The surface this binder covers on its target, the Tol-Pal system peptidoglycan-associated lipoprotein from Arcobacteraceae, mixes greasy side chains with acidic, basic and hydroxyl-bearing ones. A binder here has to satisfy both kinds. All structures and outcomes below were computed, not measured, so every statement about binding is a prediction read off modelled complexes.

Target sequence: MKKLGLYSLLVIGLLFTAGCSQKEVDANNSAKGSEDSAQTTSTDGVKEGTILEKSEKGSYYNIAGERVFIENVYFDYDKFTLTNENREKAVNNAKKLSKVEAGTTVVVYGNADERGSDEYNYALALKRANAVKNILVNNGVKANITIKSLGESNPVCTEQTESCWSKNRRVEQELEK

Starting binder sequence: GLLDLDDPEDVRHFEKLRRMLDDEEFREALIEPQKDSGEYTEEDIRRLREAPDSETFARLYEELMERAKRAA

In silico complex, binder last:
Amino acid sequence: MKKLGLYSLLVIGLLFTAGCSQKEVDANNSAKGSEDSAQTTSTDGVKEGTILEKSEKGSYYNIAGERVFIENVYFDYDKFTLTNENREKAVNNAKKLSKVEAGTTVVVYGNADERGSDEYNYALALKRANAVKNILVNNGVKANITIKSLGESNPVCTEQTESCWSKNRRVEQELEK
Amino acid sequence: GLLDLDDPEDVRHFEKLRRMLDDEEFREALIEPQKDSGEYTEEDIRRLREAPDSETFARLYEELMERAKRAA
């Protein structure tokens, strides 16, 4: 039996289908003081879907004239099913994103920790992104939703510990034009 | 890293990956981003969706990805 065809697909798919755009969203380090929410609304003149601030557990966006937190959704090792806690995060995100105009695109990025082959992690991360997308669709999000897998290529930390790995097993949801 | 067929964990992951490719929802998740890329025709997309099994799907997907790389 020749296995090379499947390996060839998966290797190529992982390395080159991600749309090698600059995946780094430079929010310019204003994350600290804003979480106290002293400022709740004033986004006049800011384009719908603009990132306002990036934090460790999610990002703030301008949605319908308000500063809205969209939190990351996390997964257990080697799972693409959601725990009850993280399903709630995805549902809460969907309620907030339901206010986004239909012309806006929501990109759902899947991520994995470093363990496993590149091909497997690309597929696992894509499954994670799809799970979150399905929740968004089923909860009334009208925006165009695109999923992308980053596999293990976009870690938030690189330590070989469960504390770090758990932060990398995540889905991020970004608003784009 | 690279898939190591002598590593039992990598073998288990490979078998899970093969089962993922048999899932039509997963195939659609691979296909849908390509509709808006401008690199694939509607016929390309239809052929991927109509692939009768994971092996045919994998071959078609690889062919289209290689074509896209050469065009870039």

The starting binder was a 72-residue helical miniprotein. Its helix 1 placed M20 against the target's F80, Y120, A123 and K127, while K16 formed a salt bridge with the target's D78. Its helix 2 set F26 on the target's A123, L126 and K127. At the front end, the backbone of G1 hydrogen-bonded to the target's D118. This design was the first incumbent, and each candidate was built on the incumbent of its moment.

The first candidate carried one mutation, P33->E, in helix 2. P33 had no steady contact with the target. Against the target, the P33->E form was predicted to perform far better than the incumbent, and it took over that role. E33 hydrogen-bonded to the target's Y122 and to the backbone of S149, and packed on K148. The likely reason is that an acidic side chain can accept hydrogen bonds and suits a nearby lysine, whereas proline's side chain can do neither. The pose also shifted.

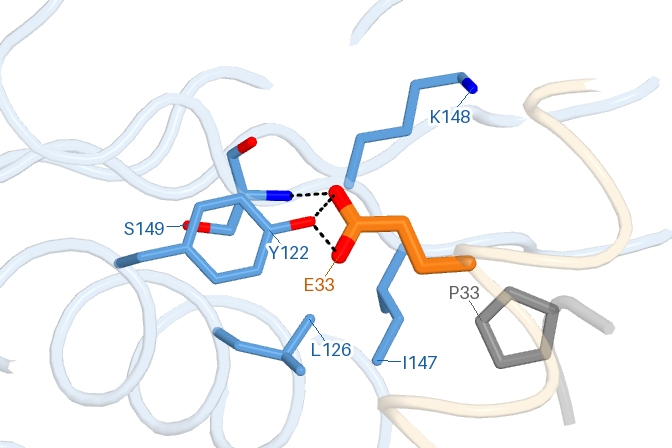
P33->E with the target's Y122, L126, I147, K148 and S149; the old side chain is gray, the new one orange and the target's residues blue. These views use one predicted model apiece and draw its polar contacts as dashes; some don't hold up in repeat predictions, and the text doesn't count them.

The next candidate was E39->M + D53->A, two loop mutations at positions without steady target contacts. What the pair did, basically, was reduce predicted binding, so the incumbent stayed. M39 now packed on the target's L14, A53 touched nothing, and L30 and Q34 both gained contacts with the target's Y122. These contacts do not explain the loss.

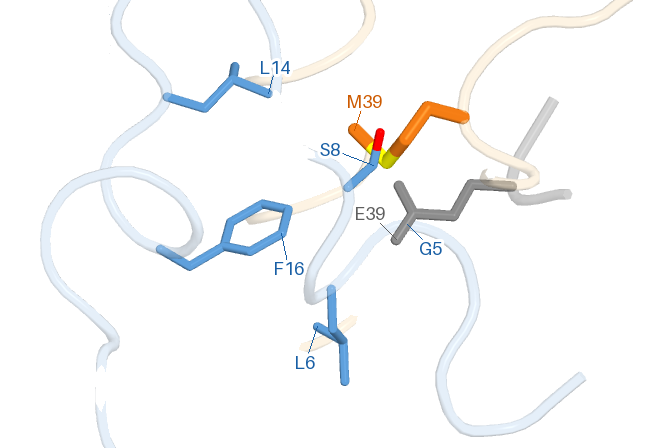
E39->M, with the old binder laid onto the new pose, near the target's G5, L6, S8, L14 and F16.

H13->F + Y61->H came next. H13, in helix 1, had packed on the target's Y120, and Y61, in helix 4, on the target's L15. The two mutations left the binder about equally good, by prediction, and the incumbent was kept. F13 still packed on Y120 and added G116, while H61 moved to L10 and L14. One aromatic ring probably stood in for another at position 13, though K16 lost its hydrogen bond to Y120.

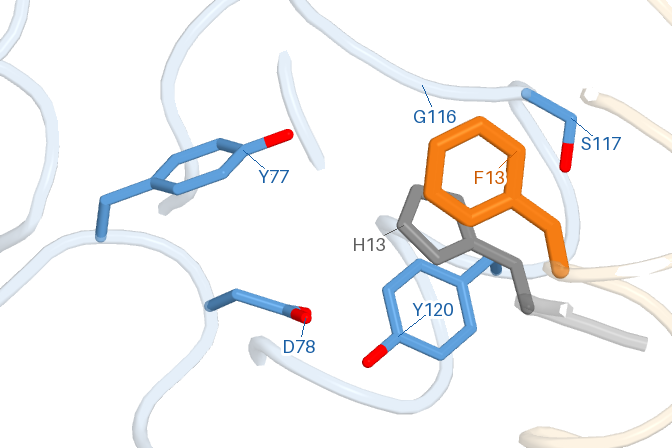
H13->F beside the target's Y77, D78, G116, S117 and Y120.

Then came F26->V + Y40->F. F26 had packed on the target's A123, L126 and K127; Y40, in a loop, had no steady contact. Flag on this pair: a large predicted affinity loss, and no change of incumbent. V26 kept L126 and K127 but lost A123, and E33 no longer packed on K148. Valine is probably too small to fill the space phenylalanine had occupied, although the pair alone could not prove which mutation was at fault.

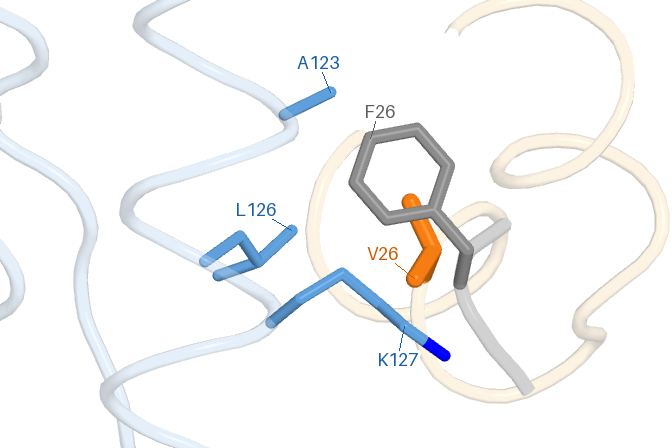
F26->V beside the target's A123, L126 and K127.

Y40->F returned in the next candidate, now as Y40->F + K69->R. K69, in helix 4, had only grazed the target's L14. Carrying these mutations, the binder was probably better than the incumbent, according to the model, and it became the new one. F40 still touched nothing, and R69 made only a slight contact with T17, so the contacts do not account for the gain. The result does suggest that F26->V, not Y40->F, was behind the previous loss.

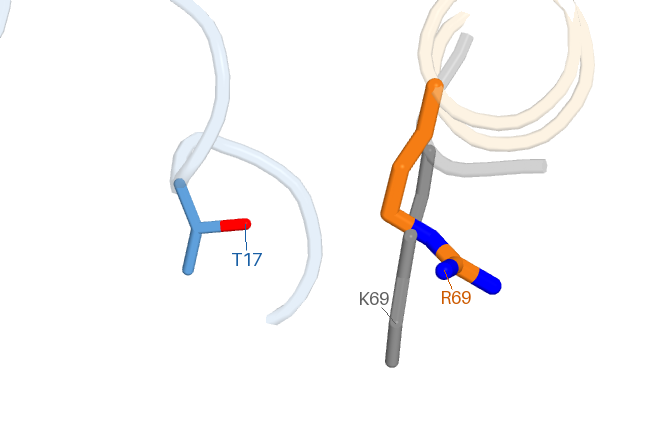
K69->R, with the old binder laid onto the new pose, near the target's T17.

The candidate E25->D + M65->W followed. E25, in helix 2, had hydrogen-bonded to the target's N130 and N134; M65, in helix 4, had lightly touched L15. Against the target, this form was predicted to perform worse than the incumbent, which stayed. W65 gained packing on L9 and I12, but D25 kept only N130, perhaps because aspartate is shorter. R12 also lost its salt bridge with D78, and the two mutations' effects cannot be separated.

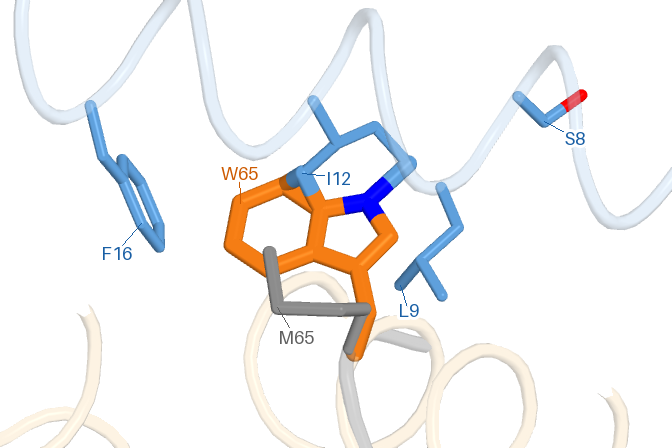
M65->W, with the old binder laid onto the new pose, near the target's S8, L9, I12 and F16.

Next, three mutations together: H13->R + E33->I + M65->R. H13 had packed on the target's Y120, E33 had held Y122, K148 and the backbone of S149, and M65 had lightly touched L15. What the trio did, basically, was cut predicted binding sharply; the incumbent remained. I33 packed on L126 but could not replace the hydrogen bonds, a plausible part of the loss. R13 gained a hydrogen bond to Y77, and R65 made only slight contacts.

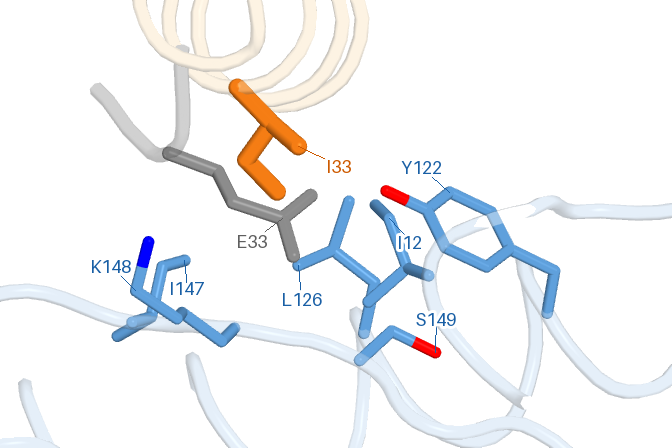
E33->I beside the target's I12, Y122, L126, I147, K148 and S149.

F26->Y + E55->Y was then tried. F26 had its usual packing on A123, L126 and K127, while E55, in helix 4, had no steady target contact. The pair left a far weaker binder, by prediction, and the incumbent held. The model could not place this complex with confidence, so there are no new contacts to read. Tyrosine's added hydroxyl may be unwelcome in a greasy spot, but E55->Y could have contributed.

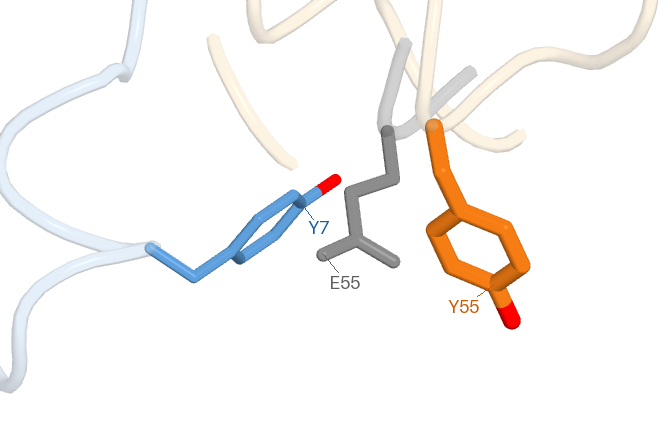
E55->Y, laid onto the earlier design's pose, near the target's Y7.

Another candidate with F26->Y was F26->Y + A29->G + E32->S, all in helix 2. Besides F26's contacts, A29 had packed on the target's L126; E32 had no steady contact. Flag on this trio: a large predicted affinity loss, with the incumbent unchanged. Again the modelled placement was unreliable. Glycine loosens helices, so A29->G may have added to any harm from the tyrosine.

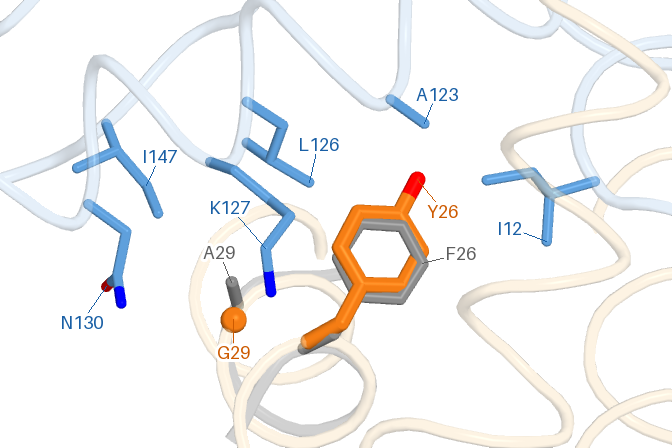
F26->Y and A29->G, laid onto the earlier design's pose, near the target's I12, A123, L126, K127, N130 and I147.

The front loop was changed next, with L3->E + L5->V. L3 had packed on the target's S117, and L5 had brushed K2 and K3. Carrying these mutations, the binder was probably weaker than the incumbent, the model indicated, and it was set aside. Neither new side chain kept a steady contact, and G1 lost its backbone hydrogen bonds to G116 and D118. An added negative charge near the acidic D118 and E119 may have been repelled.

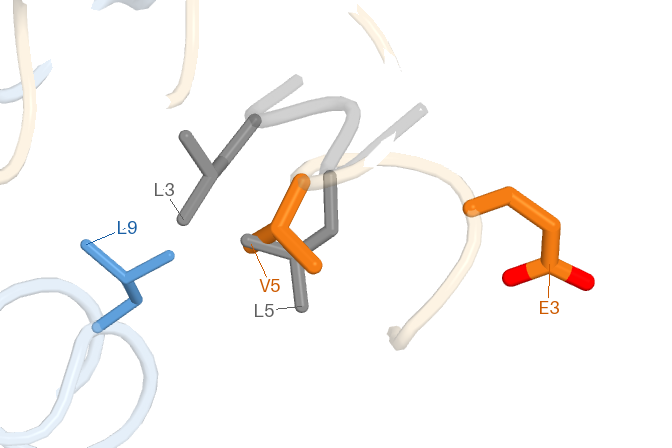
L3->E and L5->V, with the old binder laid onto the new pose, near the target's L9.

H13->K + E32->H returned to helix 1 and helix 2. H13 had packed on the target's Y120; E32 had no steady contact. Against the target, this form was predicted to perform far worse than the incumbent, which stayed. K13 only grazed G116 and Y120, and R12's salt bridge with D78 was gone. A flexible charged chain probably covers a tyrosine less well than a ring does, though the mutations were tested together.

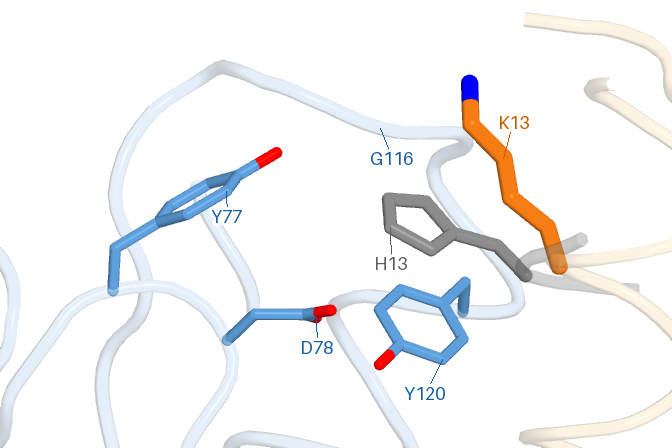
H13->K beside the target's Y77, D78, G116 and Y120.

The next candidate was D7->N + F57->I + E62->M. D7, in the front loop, and F57, in helix 4, had no steady target contacts; E62, in helix 4, had packed on the target's L15. What this trio did, basically, was boost predicted binding, and it became the incumbent. M62 packed on E119, as did L2 and L3, while N7 and I57 still touched nothing. Removing an acidic side chain near E119 may have eased repulsion, but the gain belongs to the trio.

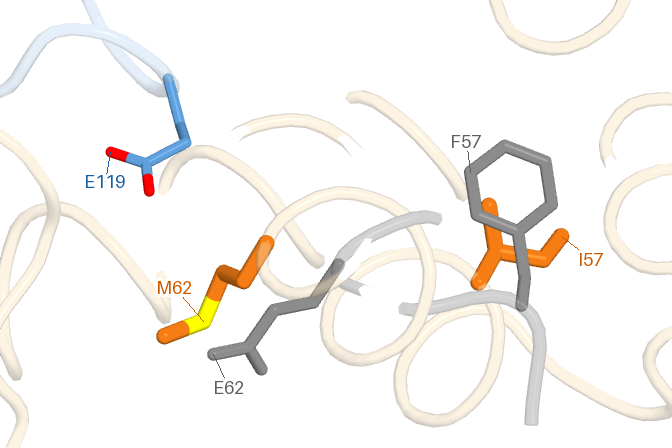
E62->M and F57->I, with the old binder laid onto the new pose, near the target's E119.

F26->L + E33->V + Y61->D was built on that design. F26 had packed on A123, L126 and K127; E33 had held Y122, K148 and the backbone of S149; Y61 had packed on E119. The trio left a much weaker binder, by prediction, and the incumbent stood. No trustworthy placement emerged. The candidate gave up an aromatic ring and a hydrogen-bonding acid, and set a new acid near E119; any of these could have hurt.

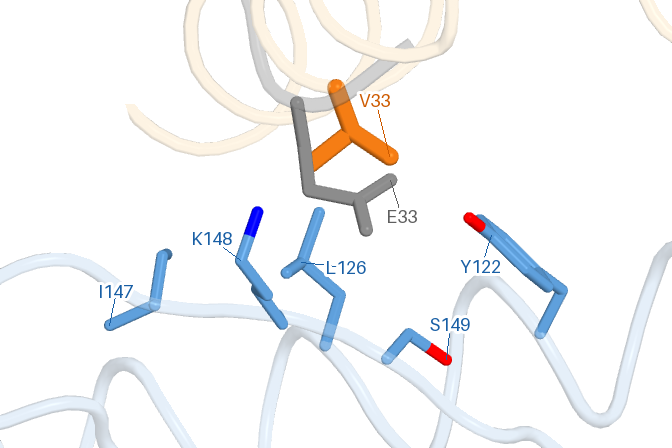
E33->V, laid onto the earlier design's pose, near the target's Y122, L126, I147, K148 and S149.

L30->Y was tested alone. L30, in helix 2, had packed on the target's Y122 and L126. Flag on L30->Y: a predicted affinity loss, so the incumbent stayed. Y30 kept both contacts and added A123, so contact was not what went missing. The larger, more polar side chain may simply have fitted less comfortably.

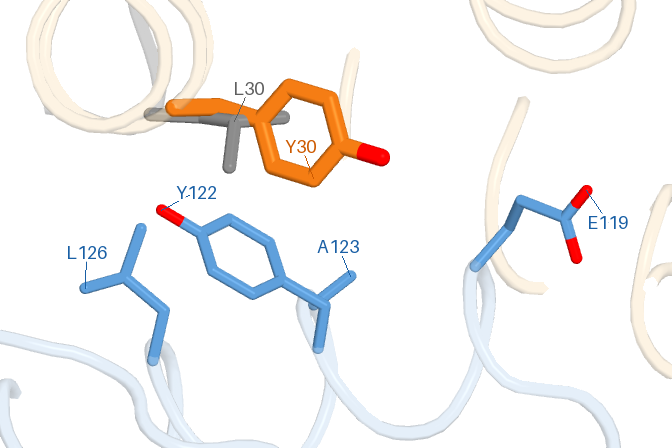
L30->Y beside the target's E119, Y122, A123 and L126.

M20->K was also a single mutation. M20 had packed on the target's F80, Y120, A123, L124 and K127. Carrying it, the binder was probably far weaker than the incumbent, the model indicated, and the incumbent was retained. The complex had no dependable placement. Lysine puts a positive charge among greasy neighbors and close to the target's own K127, which likely explains the loss.

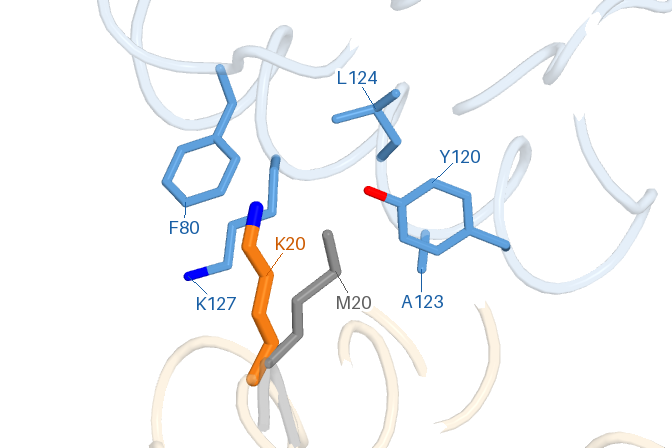
M20->K, laid onto the earlier design's pose, near the target's F80, Y120, A123, L124 and K127.

D10->E + Q34->N followed. D10, in helix 1, had no steady contact; Q34, in helix 2, had hydrogen-bonded to and packed on the target's Y122. Against the target, this form was predicted to perform worse than the incumbent, which was kept. E10 touched nothing and N34 only grazed Y122, probably because asparagine is shorter. G1 also lost its hydrogen bonds to D118, so the blame may be shared.

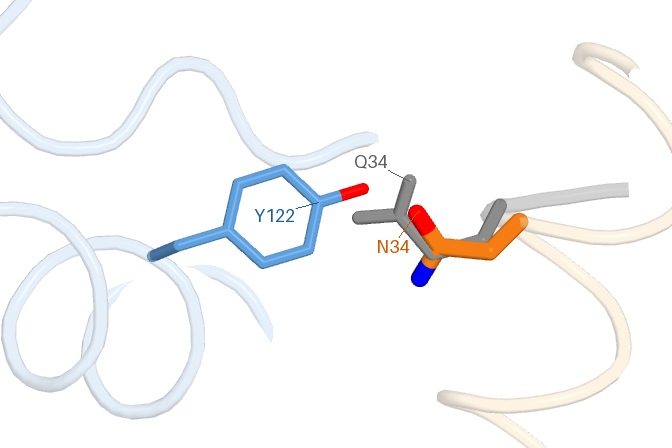
Q34->N beside the target's Y122.

L2->P + M62->R + L64->F was the next candidate. L2 and M62 had both packed on the target's E119; L64, in helix 4, had no steady contact. What the trio did, basically, was leave predicted binding about as it was, so the incumbent was not replaced. P2 made only slight contacts, but R62 stayed on E119 and R69 gained a salt bridge with it. Those attractions may have offset what L2 and L3 lost.

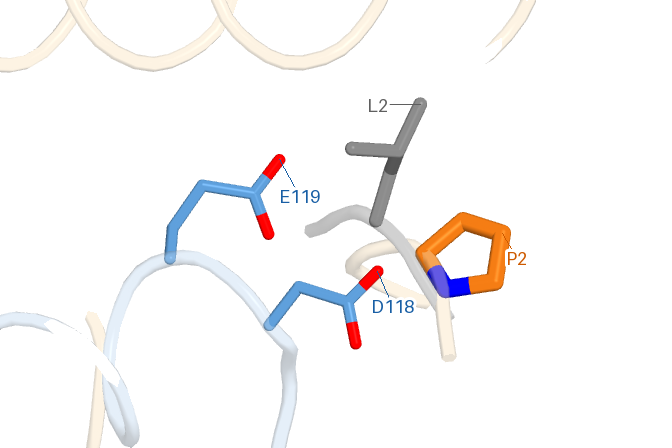
L2->P beside the target's D118 and E119.

That closed the series, and the incumbent at this point was the best design overall. It carried P33->E, Y40->F, K69->R, D7->N, F57->I and E62->M, and was predicted to bind far better than the starting binder.

Final binder sequence: GLLDLDNPEDVRHFEKLRRMLDDEEFREALIEEQKDSGEFTEEDIRRLREAPDSETIARLYMELMERARRAA

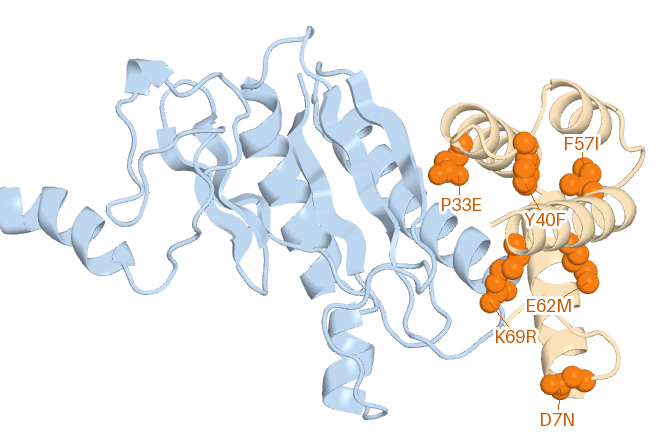
The whole final complex, with the target pale blue, the binder pale orange, and the side chains that differ from the start shown as orange spheres.

What did the predictions favor for this target? At the center, they favored a greasy core from helices 1 and 2. M20 should stay uncharged and greasy, and L30 was preferred to tyrosine; both were tested alone. F26 looked best as phenylalanine: valine, leucine and tyrosine all appeared in much weaker candidates, though always in company. Beside that core, position 33 called for an acid that could reach Y122, K148 and the backbone of S149. The gain over proline was clear, while the cases against isoleucine and valine were confounded by other mutations. Q34 seemed to need its full length to hold Y122.

At the edge, position 13 favored a ring over Y120; phenylalanine was tolerated, while lysine and arginine came with large losses in mixed candidates. Near the acidic D118 and E119, the predictions favored greasy or basic side chains, such as L3, M62 or R62, and R69, and gave reason to avoid new acids. The backbone of G1 was worth keeping close to D118, and K16 and D23 were well matched to D78 and K127.